The binder covers a largely hydrophobic surface on a saccharopine dehydrogenase NADP binding domain-containing protein from Myroides pelagicus. An exposed β-strand runs through this surface, with helices on either side.

The target sequence is: MKDNILIIGGYDKVGRIISKHLTAAFAHKVIIAGRNFQKADALASELDHKAIAYSLDISNCTDIALLDKTKLVIMCIDQKDTAFAKLCIQKQVLYLDITANDLFIEQMALLDQEAIDN

The starting design, an 87-residue minibinder, is: MSRLALLLALLAAAGYRLSPEARRIVEAVAEAAPVYAPGGERVELAPPQRRGIIIFRMVPVDPDSPEYRELREEAKDYPDAPEPPPR

The predicted pose of the binder on its target:
């Protein structure tokens, strides 16, 4: 069952605002994720453990089992490629990105061109 | 126009209909807008335009425009917001 909201970079300035607001709305559904577990856990503790801290490195994102429990990913860090976003598509996870750089956007636009032109 | 209203308008133009849960998510994203879009950028939807993928991009705004001034006023609520991109 897909019930979790996964916030990657969920303890940085942008992500912590989103994590706090969504945890208040949906206790025990928010996963605060990133490479720095200590920062994720500190934020989860600040939120009375109503959010879940998780260590995740999306640069090694082949077959991430966490996505099987995830309804939505909120991406709050820069990405060097589209591999994680494509994995979300493959696993039917909704994907919201607020930190995409121009190169990432150009690469993701190929998905639209392929779908629209065909 | 509030950040929430802008994000909702962008999503509606892209064909999204928001459940109450999805609206709460957009509200949370809007609360962070002064940080990811400090005064100097406009928020737009980027490709791909396919269901299940939402990419918000930040587009630089003319520093001499009224829009720039409004964006800078909103950024005052977050004094540690990232520096705006160069012109």

The binder's second strand pairs with the target strand around Tyr95 and Asp97. Its second helix lies across target Ile17, Ile18 and Leu22, while a loop reaches target Met108 and Asp112 on the other side. All structures here, and all verdicts on whether binding rises, falls or holds, are computed rather than measured. Each variant is compared with the reference, the best design up to that point.

## Proline at 49

The p.Gln49Pro variant ranks far worse than the starting design. Binder Gln49 sits in a loop and makes a backbone hydrogen bond with target Asp112; with proline, no reliable complex is predicted. Proline restricts the backbone and lacks an amide hydrogen, so it may disrupt that arrangement.

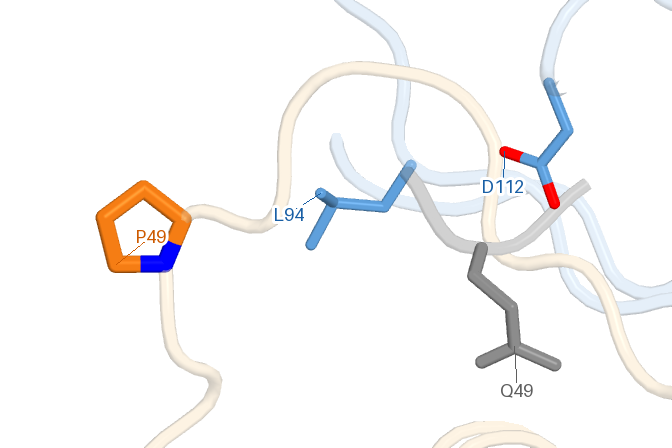
p.Gln49Pro overlaid on the earlier pose near target Leu94 and Asp112, with the old side chain gray, the new one orange and target residues blue. Only one of the repeated predictions is pictured each time, with dashes for its possible hydrogen bonds; the text counts only contacts that most of the models share.

## Glutamine at 16

With p.Tyr16Gln, the design ranks better and becomes the reference. Neither side chain at this loop position holds a steady contact with the target. Elsewhere, binder Leu18 gains target Leu94, and binder Glu21 trades contact with target Phe26 for Lys71 while nearing the like-charged Asp3. Binder Ala28 loses target Ile18 and Leu22. The benefit seems indirect, perhaps through how the second helix settles.

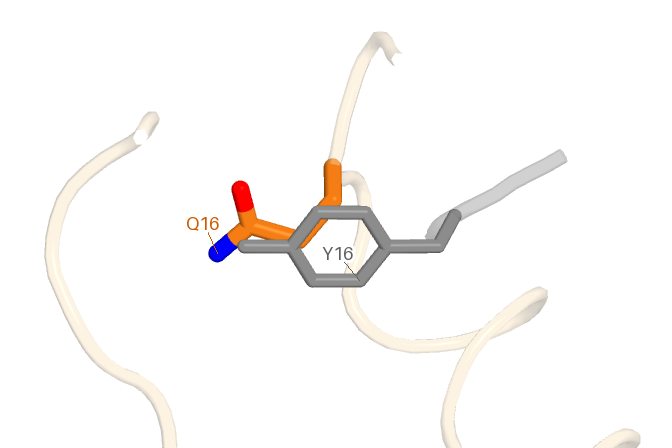
p.Tyr16Gln, with no target residue close enough to draw.

## Proline at 49 alongside Gln16

This time p.Gln49Pro ranks about the same as the reference and is not kept. Binder Gln49 now only grazes target Asp112, so proline has no hydrogen bond to disrupt, which may explain the tolerance. Its ring rests against target Met108 and Ala109, while binder Met58 loses target Val14. A substitution's effect can depend on its background.

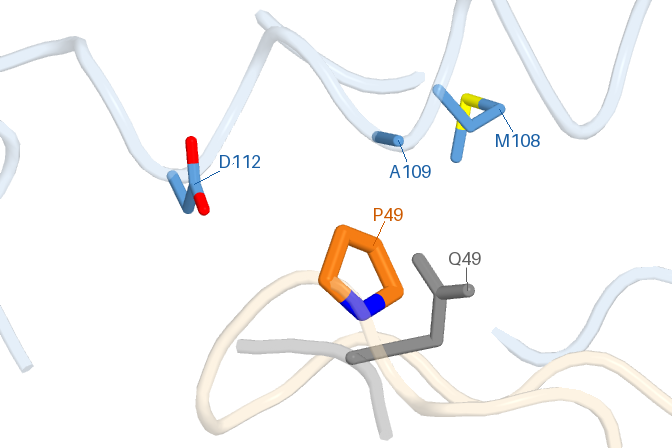
p.Gln49Pro with target Met108, Ala109 and Asp112.

## Lysine at 54

The p.Ile54Lys variant ranks far worse. Binder Ile54 lies in the pairing strand, its backbone hydrogen-bonded to target Tyr95 and Asp97 and its side chain against Leu96. Lysine yields no dependable pose, plausibly because a flexible, charged chain fits poorly where a compact hydrophobic one sat.

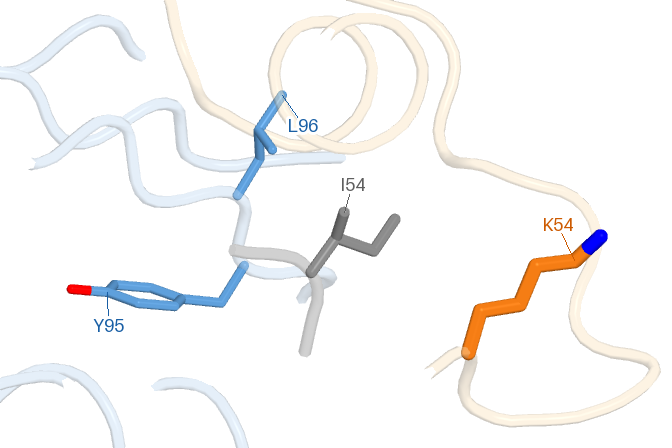
p.Ile54Lys overlaid on the earlier pose, with target Tyr95 and Leu96.

## Methionine at 54

Likewise, p.Ile54Met ranks far worse, and the binder cannot be placed with confidence. Methionine is hydrophobic, so that property alone is not enough beside target Leu96. Isoleucine branches at its β-carbon, which favors strand geometry, and its shape probably matters too.

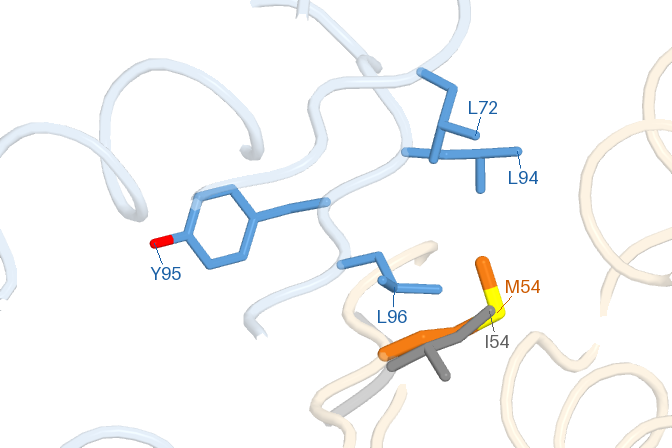
p.Ile54Met with target Leu72, Leu94, Tyr95 and Leu96.

## Positions 14, 41, 49 and 77

The combination p.Ala14Ser + p.Glu41Gly + p.Gln49Pro + p.Asp77Arg ranks better, and all four substitutions are carried forward. Binder Pro49 again replaces a glancing contact with target Asp112 by resting on Met108 and Ala109, while binder Ile53 loses Met108. Positions 14 (first helix), 41 (a loop) and 77 (third helix) have no lasting target contact before or after. Proline alone made no clear difference, and the contacts do not reveal the source of the gain.

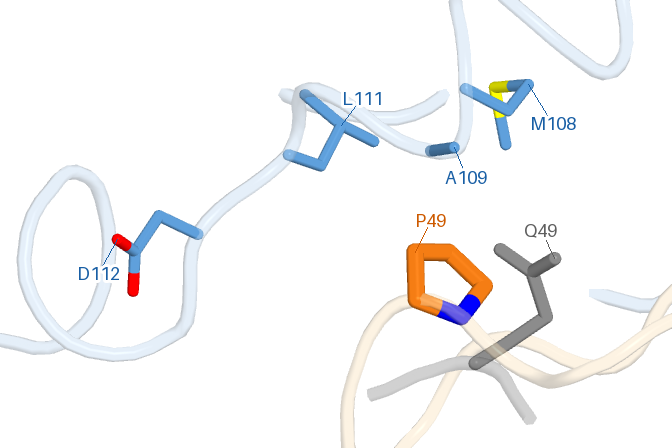
p.Gln49Pro with target Met108, Ala109, Leu111 and Asp112.

## Valine at 16

The design ranks far worse with p.Gln16Val. Position 16 still makes no steady target contact, and binder Val26 and Ile53 actually gain target Leu96 and Met108, respectively. The contacts leave the drop unexplained. Since glutamine outranks both tyrosine and valine, the binder's own loop may prefer a flexible polar residue.

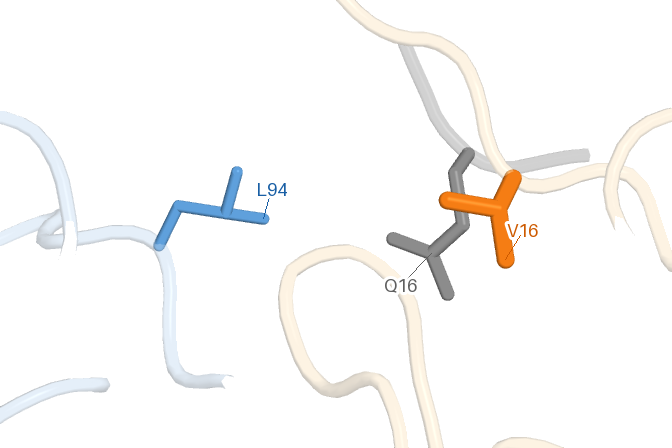
p.Gln16Val with target Leu94.

## Isoleucine at 58

After p.Met58Ile, the ranking is essentially unchanged and the reference stays. Both residues of the binder strand touch target Ile98, Thr99 and Ala100 and form a backbone hydrogen bond with Thr99. The shorter isoleucine misses target Val14, a contact that appears dispensable.

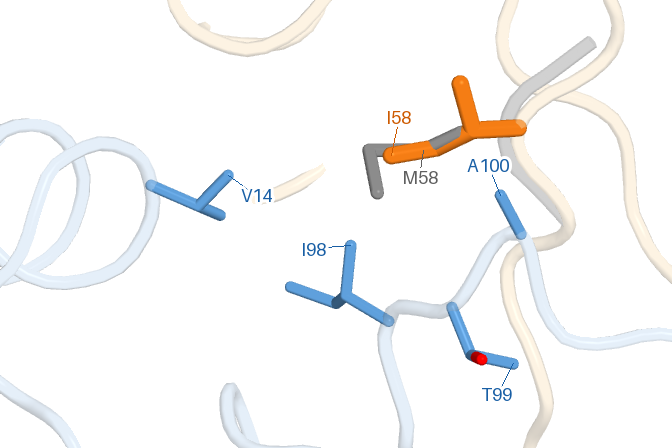
p.Met58Ile with target Val14, Ile98, Thr99 and Ala100.

## Phenylalanine at 36

The p.Tyr36Phe variant ranks level with the reference and is not adopted. From the binder's second helix, either ring lies against target Val14, Ile17, Ile18 and Ile98. The hydroxyl therefore seems to add little in this nonpolar patch.

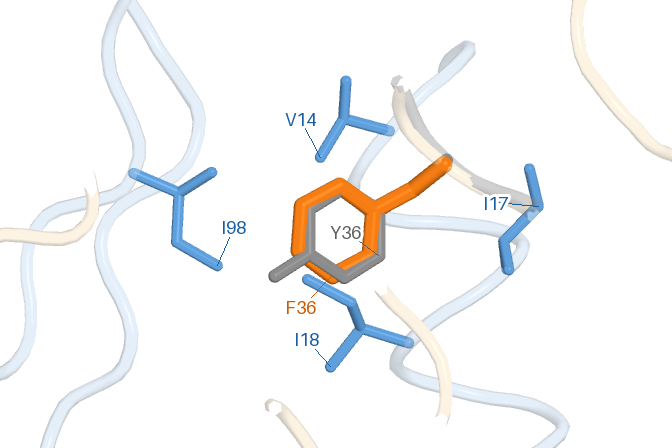
p.Tyr36Phe with target Val14, Ile17, Ile18 and Ile98.

## Positions 32, 54, 58 and 78

Together, p.Ala32Gly + p.Ile54Val + p.Met58Pro + p.Tyr78Arg rank far worse, with no trustworthy complex predicted. In the reference, binder Ala32 and Tyr78 touch target His21, while binder Ile54 and Met58 pair with the target strand. Glycine can loosen a helix, valine offers target Leu96 less surface, proline can interrupt pairing at Thr99, and arginine replaces a ring with a charge. Any of these could contribute.

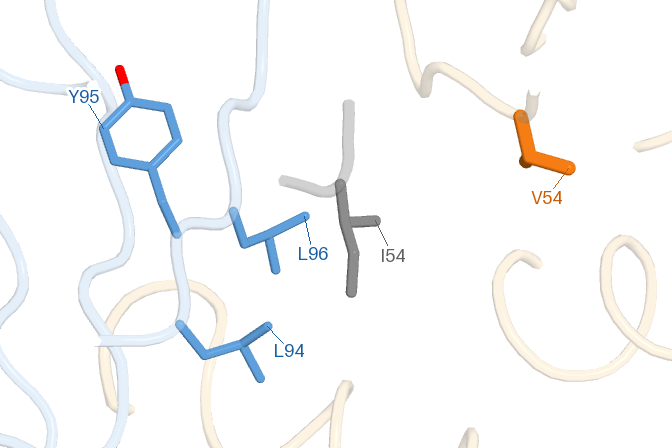
p.Ile54Val overlaid on the earlier pose, with target Leu94, Tyr95 and Leu96.

## Serine at 50

The ranking holds steady with p.Arg50Ser, which is not kept. Binder Arg50, in the loop before the strand, leans on target Ile89, whereas serine merely brushes Ile89 and Ala115. Neither the long chain nor its charge seems essential.

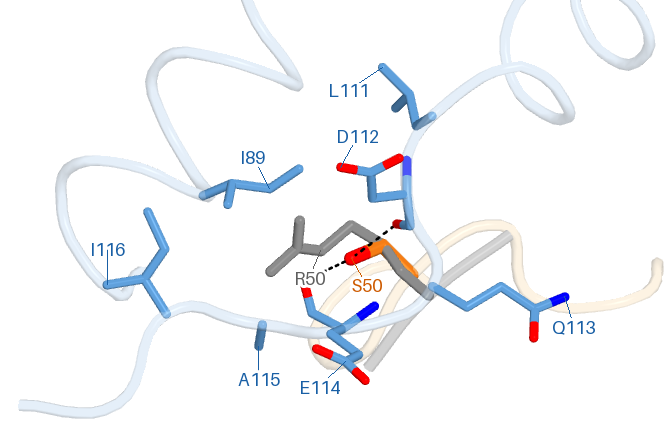
p.Arg50Ser with target Ile89 and the stretch from Leu111 to Ile116.

## Positions 28, 50, 55 and 57

The variant p.Ala28Gly + p.Arg50Leu + p.Ile55Leu + p.Arg57Lys ranks far worse. Binder Gly28 lacks alanine's backbone hydrogen bond to target His21, and binder Leu50 shifts from target Ile89 to Leu111 and Asp112. In the binder strand, Leu55 retains target Ile105 and Met108, and Lys57 retains the salt bridge to target Asp102. Among other shifts, binder Phe56 loses its backbone bond to target Thr99. Looser helix and strand contacts may be responsible, but no single substitution can be blamed.

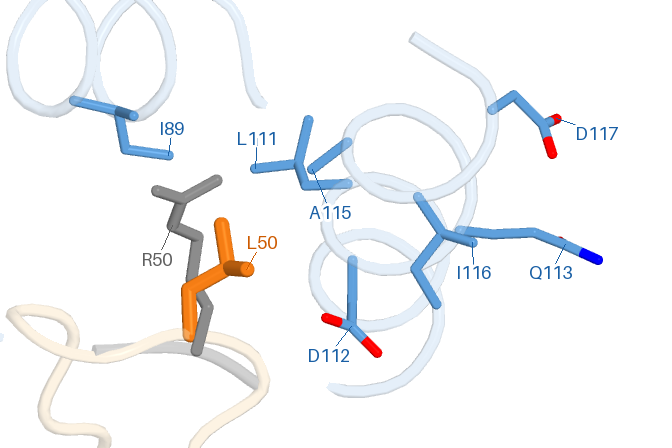
p.Arg50Leu with target Ile89, Leu111, Asp112, Gln113, Ala115, Ile116 and Asp117.

## Asparagine at 54

With p.Ile54Asn, the design ranks far worse and has no credible predicted pose. Asparagine is polar and a poor strand former, so it probably suits neither the contact with target Leu96 nor the pairing with Tyr95 and Asp97. Like lysine and methionine, it lacks isoleucine's β-branch.

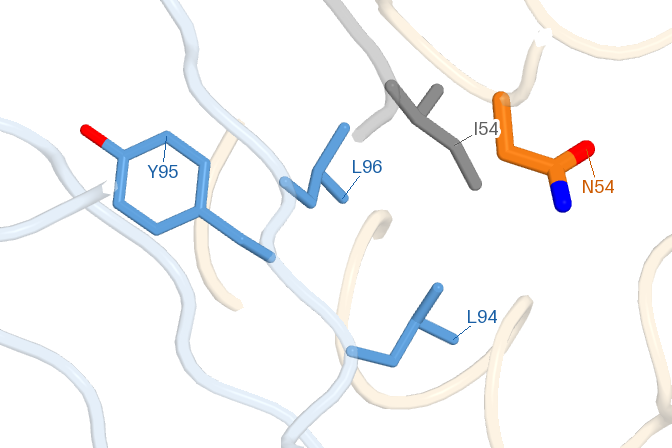
p.Ile54Asn overlaid on the earlier pose, with target Leu94, Tyr95 and Leu96.

## Methionine at 52

The p.Gly52Met variant ranks worse. Just before the binder strand, methionine keeps glycine's backbone bond to target Tyr95 and adds contacts with Gln92 and Val93. However, binder Ala28 loses its bond to target His21, binder Val29 moves from target Leu22 to Ile74 and Ile98, and binder Tyr36 trades target Ile18 for Lys13. Accommodating a side chain here may displace the helix.

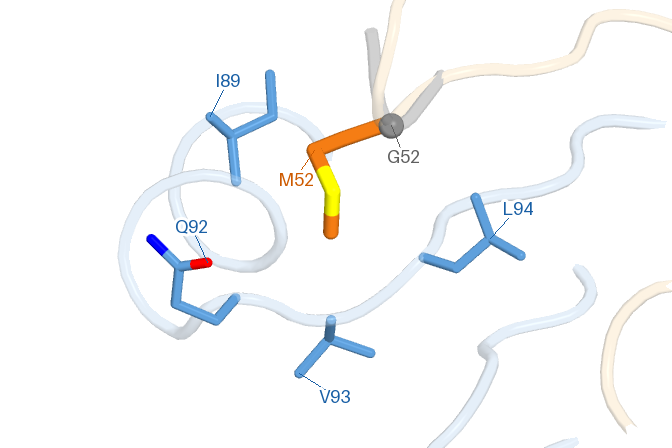
p.Gly52Met with target Ile89, Gln92, Val93 and Leu94.

## Glutamine at 28

Introducing p.Ala28Gln gives a design that ranks better and takes over as the reference. The backbone hydrogen bond from this position to target His21 persists. Binder Ile25 gains target Leu22, while binder Phe56 loses target Ile98. Glutamine is comfortable in helices and may seat this one better, though no new contact of its own explains the gain.

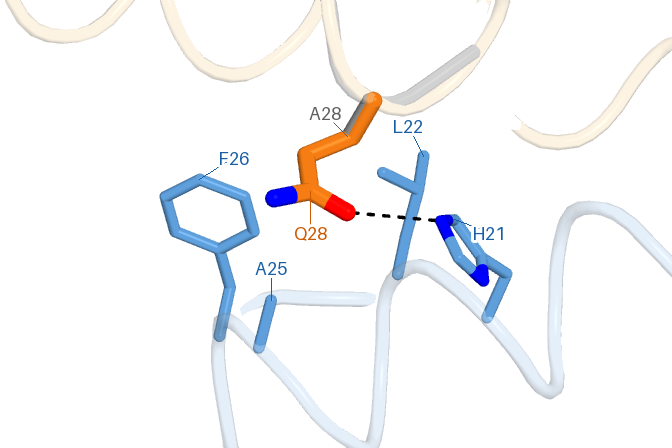
p.Ala28Gln with target His21, Leu22, Ala25 and Phe26.

## Phenylalanine at 53

The p.Ile53Phe variant ranks far worse. Binder Ile53 touches target Ile89 and Tyr95, and the larger ring also reaches Ala85, Met108 and Leu111. Binder Val29 and Phe56 gain target Ile98, but binder Pro49 loses target Ala109. The ring may crowd the space between the target's strand and helices: more contact need not mean stronger predicted binding.

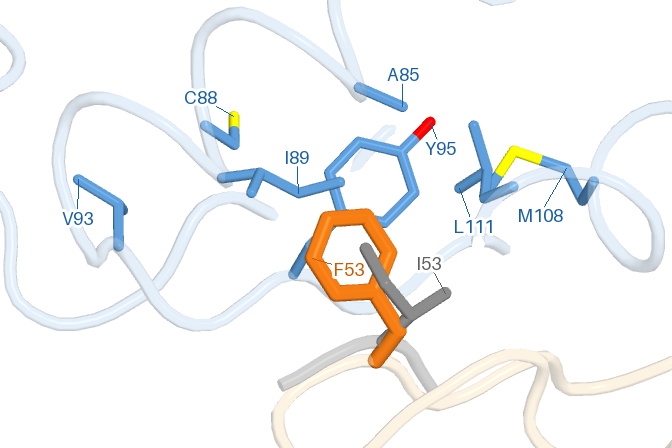
p.Ile53Phe with target Ala85, Cys88, Ile89, Val93, Tyr95, Met108 and Leu111.

## Positions 21, 29, 36 and 46

Combining p.Glu21Gln + p.Val29Ile + p.Tyr36Asn + p.Ala46Leu ranks far worse. Binder Gln21 gives up glutamate's salt bridges to target Lys29 and Lys71. Binder Ile29 exchanges target Leu22 and Leu96 for Ile74, and binder Asn36 keeps only target Ile17 from the patch tyrosine covered. Binder Leu46 contacts target Ile105, which binder Ile55 loses. The missing charge and ring are plausible causes, though neither is tested alone.

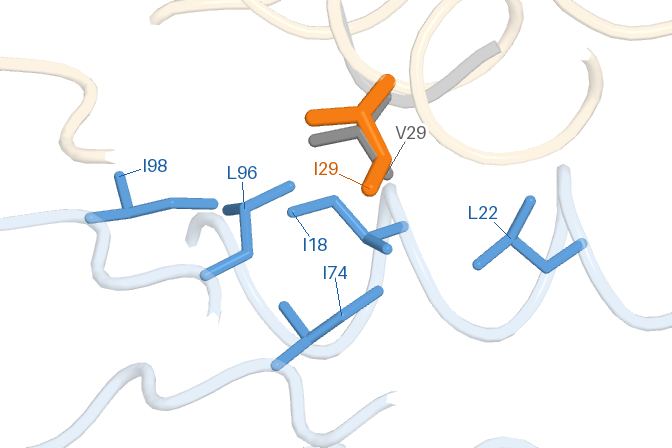
p.Val29Ile with target Ile18, Leu22, Ile74, Leu96 and Ile98.

## Positions 25, 53, 57 and 58

The design carrying p.Ile25Val + p.Ile53Val + p.Arg57Tyr + p.Met58Gln ranks far worse, and its placement is uncertain. The valines shorten binder side chains that met target Ile5, Leu22, Phe26 and Leu72 (position 25) and Ile89 and Tyr95 (position 53). Tyrosine cannot form arginine's salt bridge with target Asp102, and glutamine brings polarity beside target Val14 and Ile98. These possible costs cannot be separated.

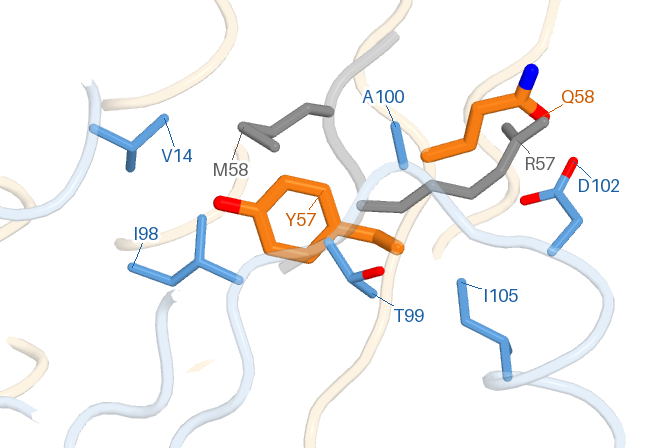
p.Arg57Tyr + p.Met58Gln overlaid on the earlier pose, with target Val14, Ile98, Thr99, Ala100, Asp102 and Ile105.

## Positions 21, 25, 32 and 51

The p.Glu21Gly + p.Ile25Arg + p.Ala32Arg + p.Arg51Ile variant ranks far worse, with no convincing complex. Glycine removes the carboxylate that paired with target Lys29 and Lys71. Arginines replace binder Ile25, in the hydrophobic patch around target Leu22, and binder Ala32, beside target His21. Binder Arg51 had no steady contact. Burying a charge at 25 looks unfavorable, but its share of the loss is unknown.

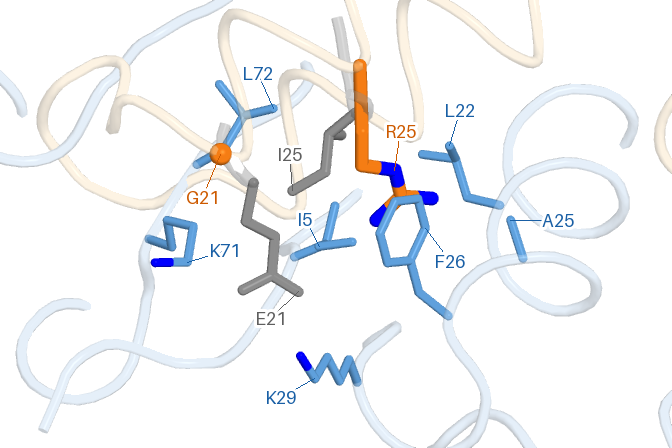
p.Glu21Gly + p.Ile25Arg overlaid on the earlier pose, with target Ile5, Leu22, Ala25, Phe26, Lys29, Lys71 and Leu72.

## What the target wants from a binder

The best design carries p.Ala14Ser + p.Tyr16Gln + p.Ala28Gln + p.Glu41Gly + p.Gln49Pro + p.Asp77Arg. It ranks far better than the start, and its interface is predicted with confidence.

Its sequence is: MSRLALLLALLAASGQRLSPEARRIVEQVAEAAPVYAPGGGRVELAPPPRRGIIIFRMVPVDPDSPEYRELREEAKRYPDAPEPPPR

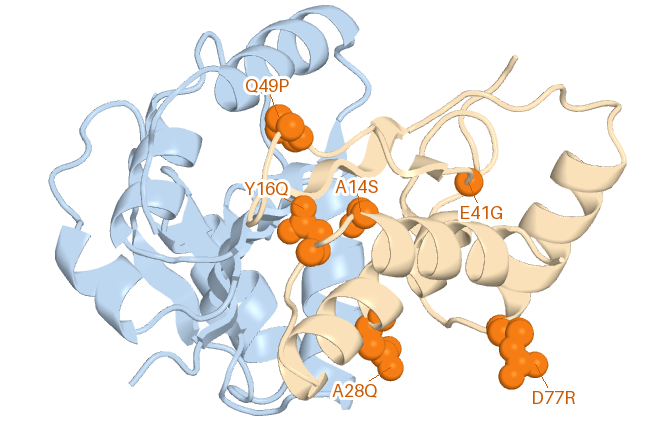
The final complex, with the target pale blue, the binder pale orange and side chains that differ from the start as orange spheres.

The predictions favor a binder strand whose backbone, from positions 52 to 58, pairs with target Tyr95, Asp97 and Thr99. They prefer glycine at binder position 52 and isoleucine at 53 and 54, with methionine or isoleucine at 58. Binder Ile55 and Phe56 add hydrophobic contact, and Arg57 meets target Asp102.

On the binder helix, the favored design sets Ile25 and Val29 against the patch around target Leu22, glutamine at 28 beside target His21, and an aromatic ring at 36 against target Val14, Ile17, Ile18 and Ile98. Binder Glu21 pairs with target lysines at the rim, although its value, like that of Ile25, Val29 and Arg57, is never isolated. Away from the interface, glutamine is preferred at binder position 16. Position 50 tolerates serine, while proline at 49 is accepted only once Gln16 is present.

The predictions argue against lysine, methionine or asparagine at binder position 54, added bulk at 52 or 53, and valine at 16. They favor preserving the strand pairing and the fit of the helix over simply adding contacts.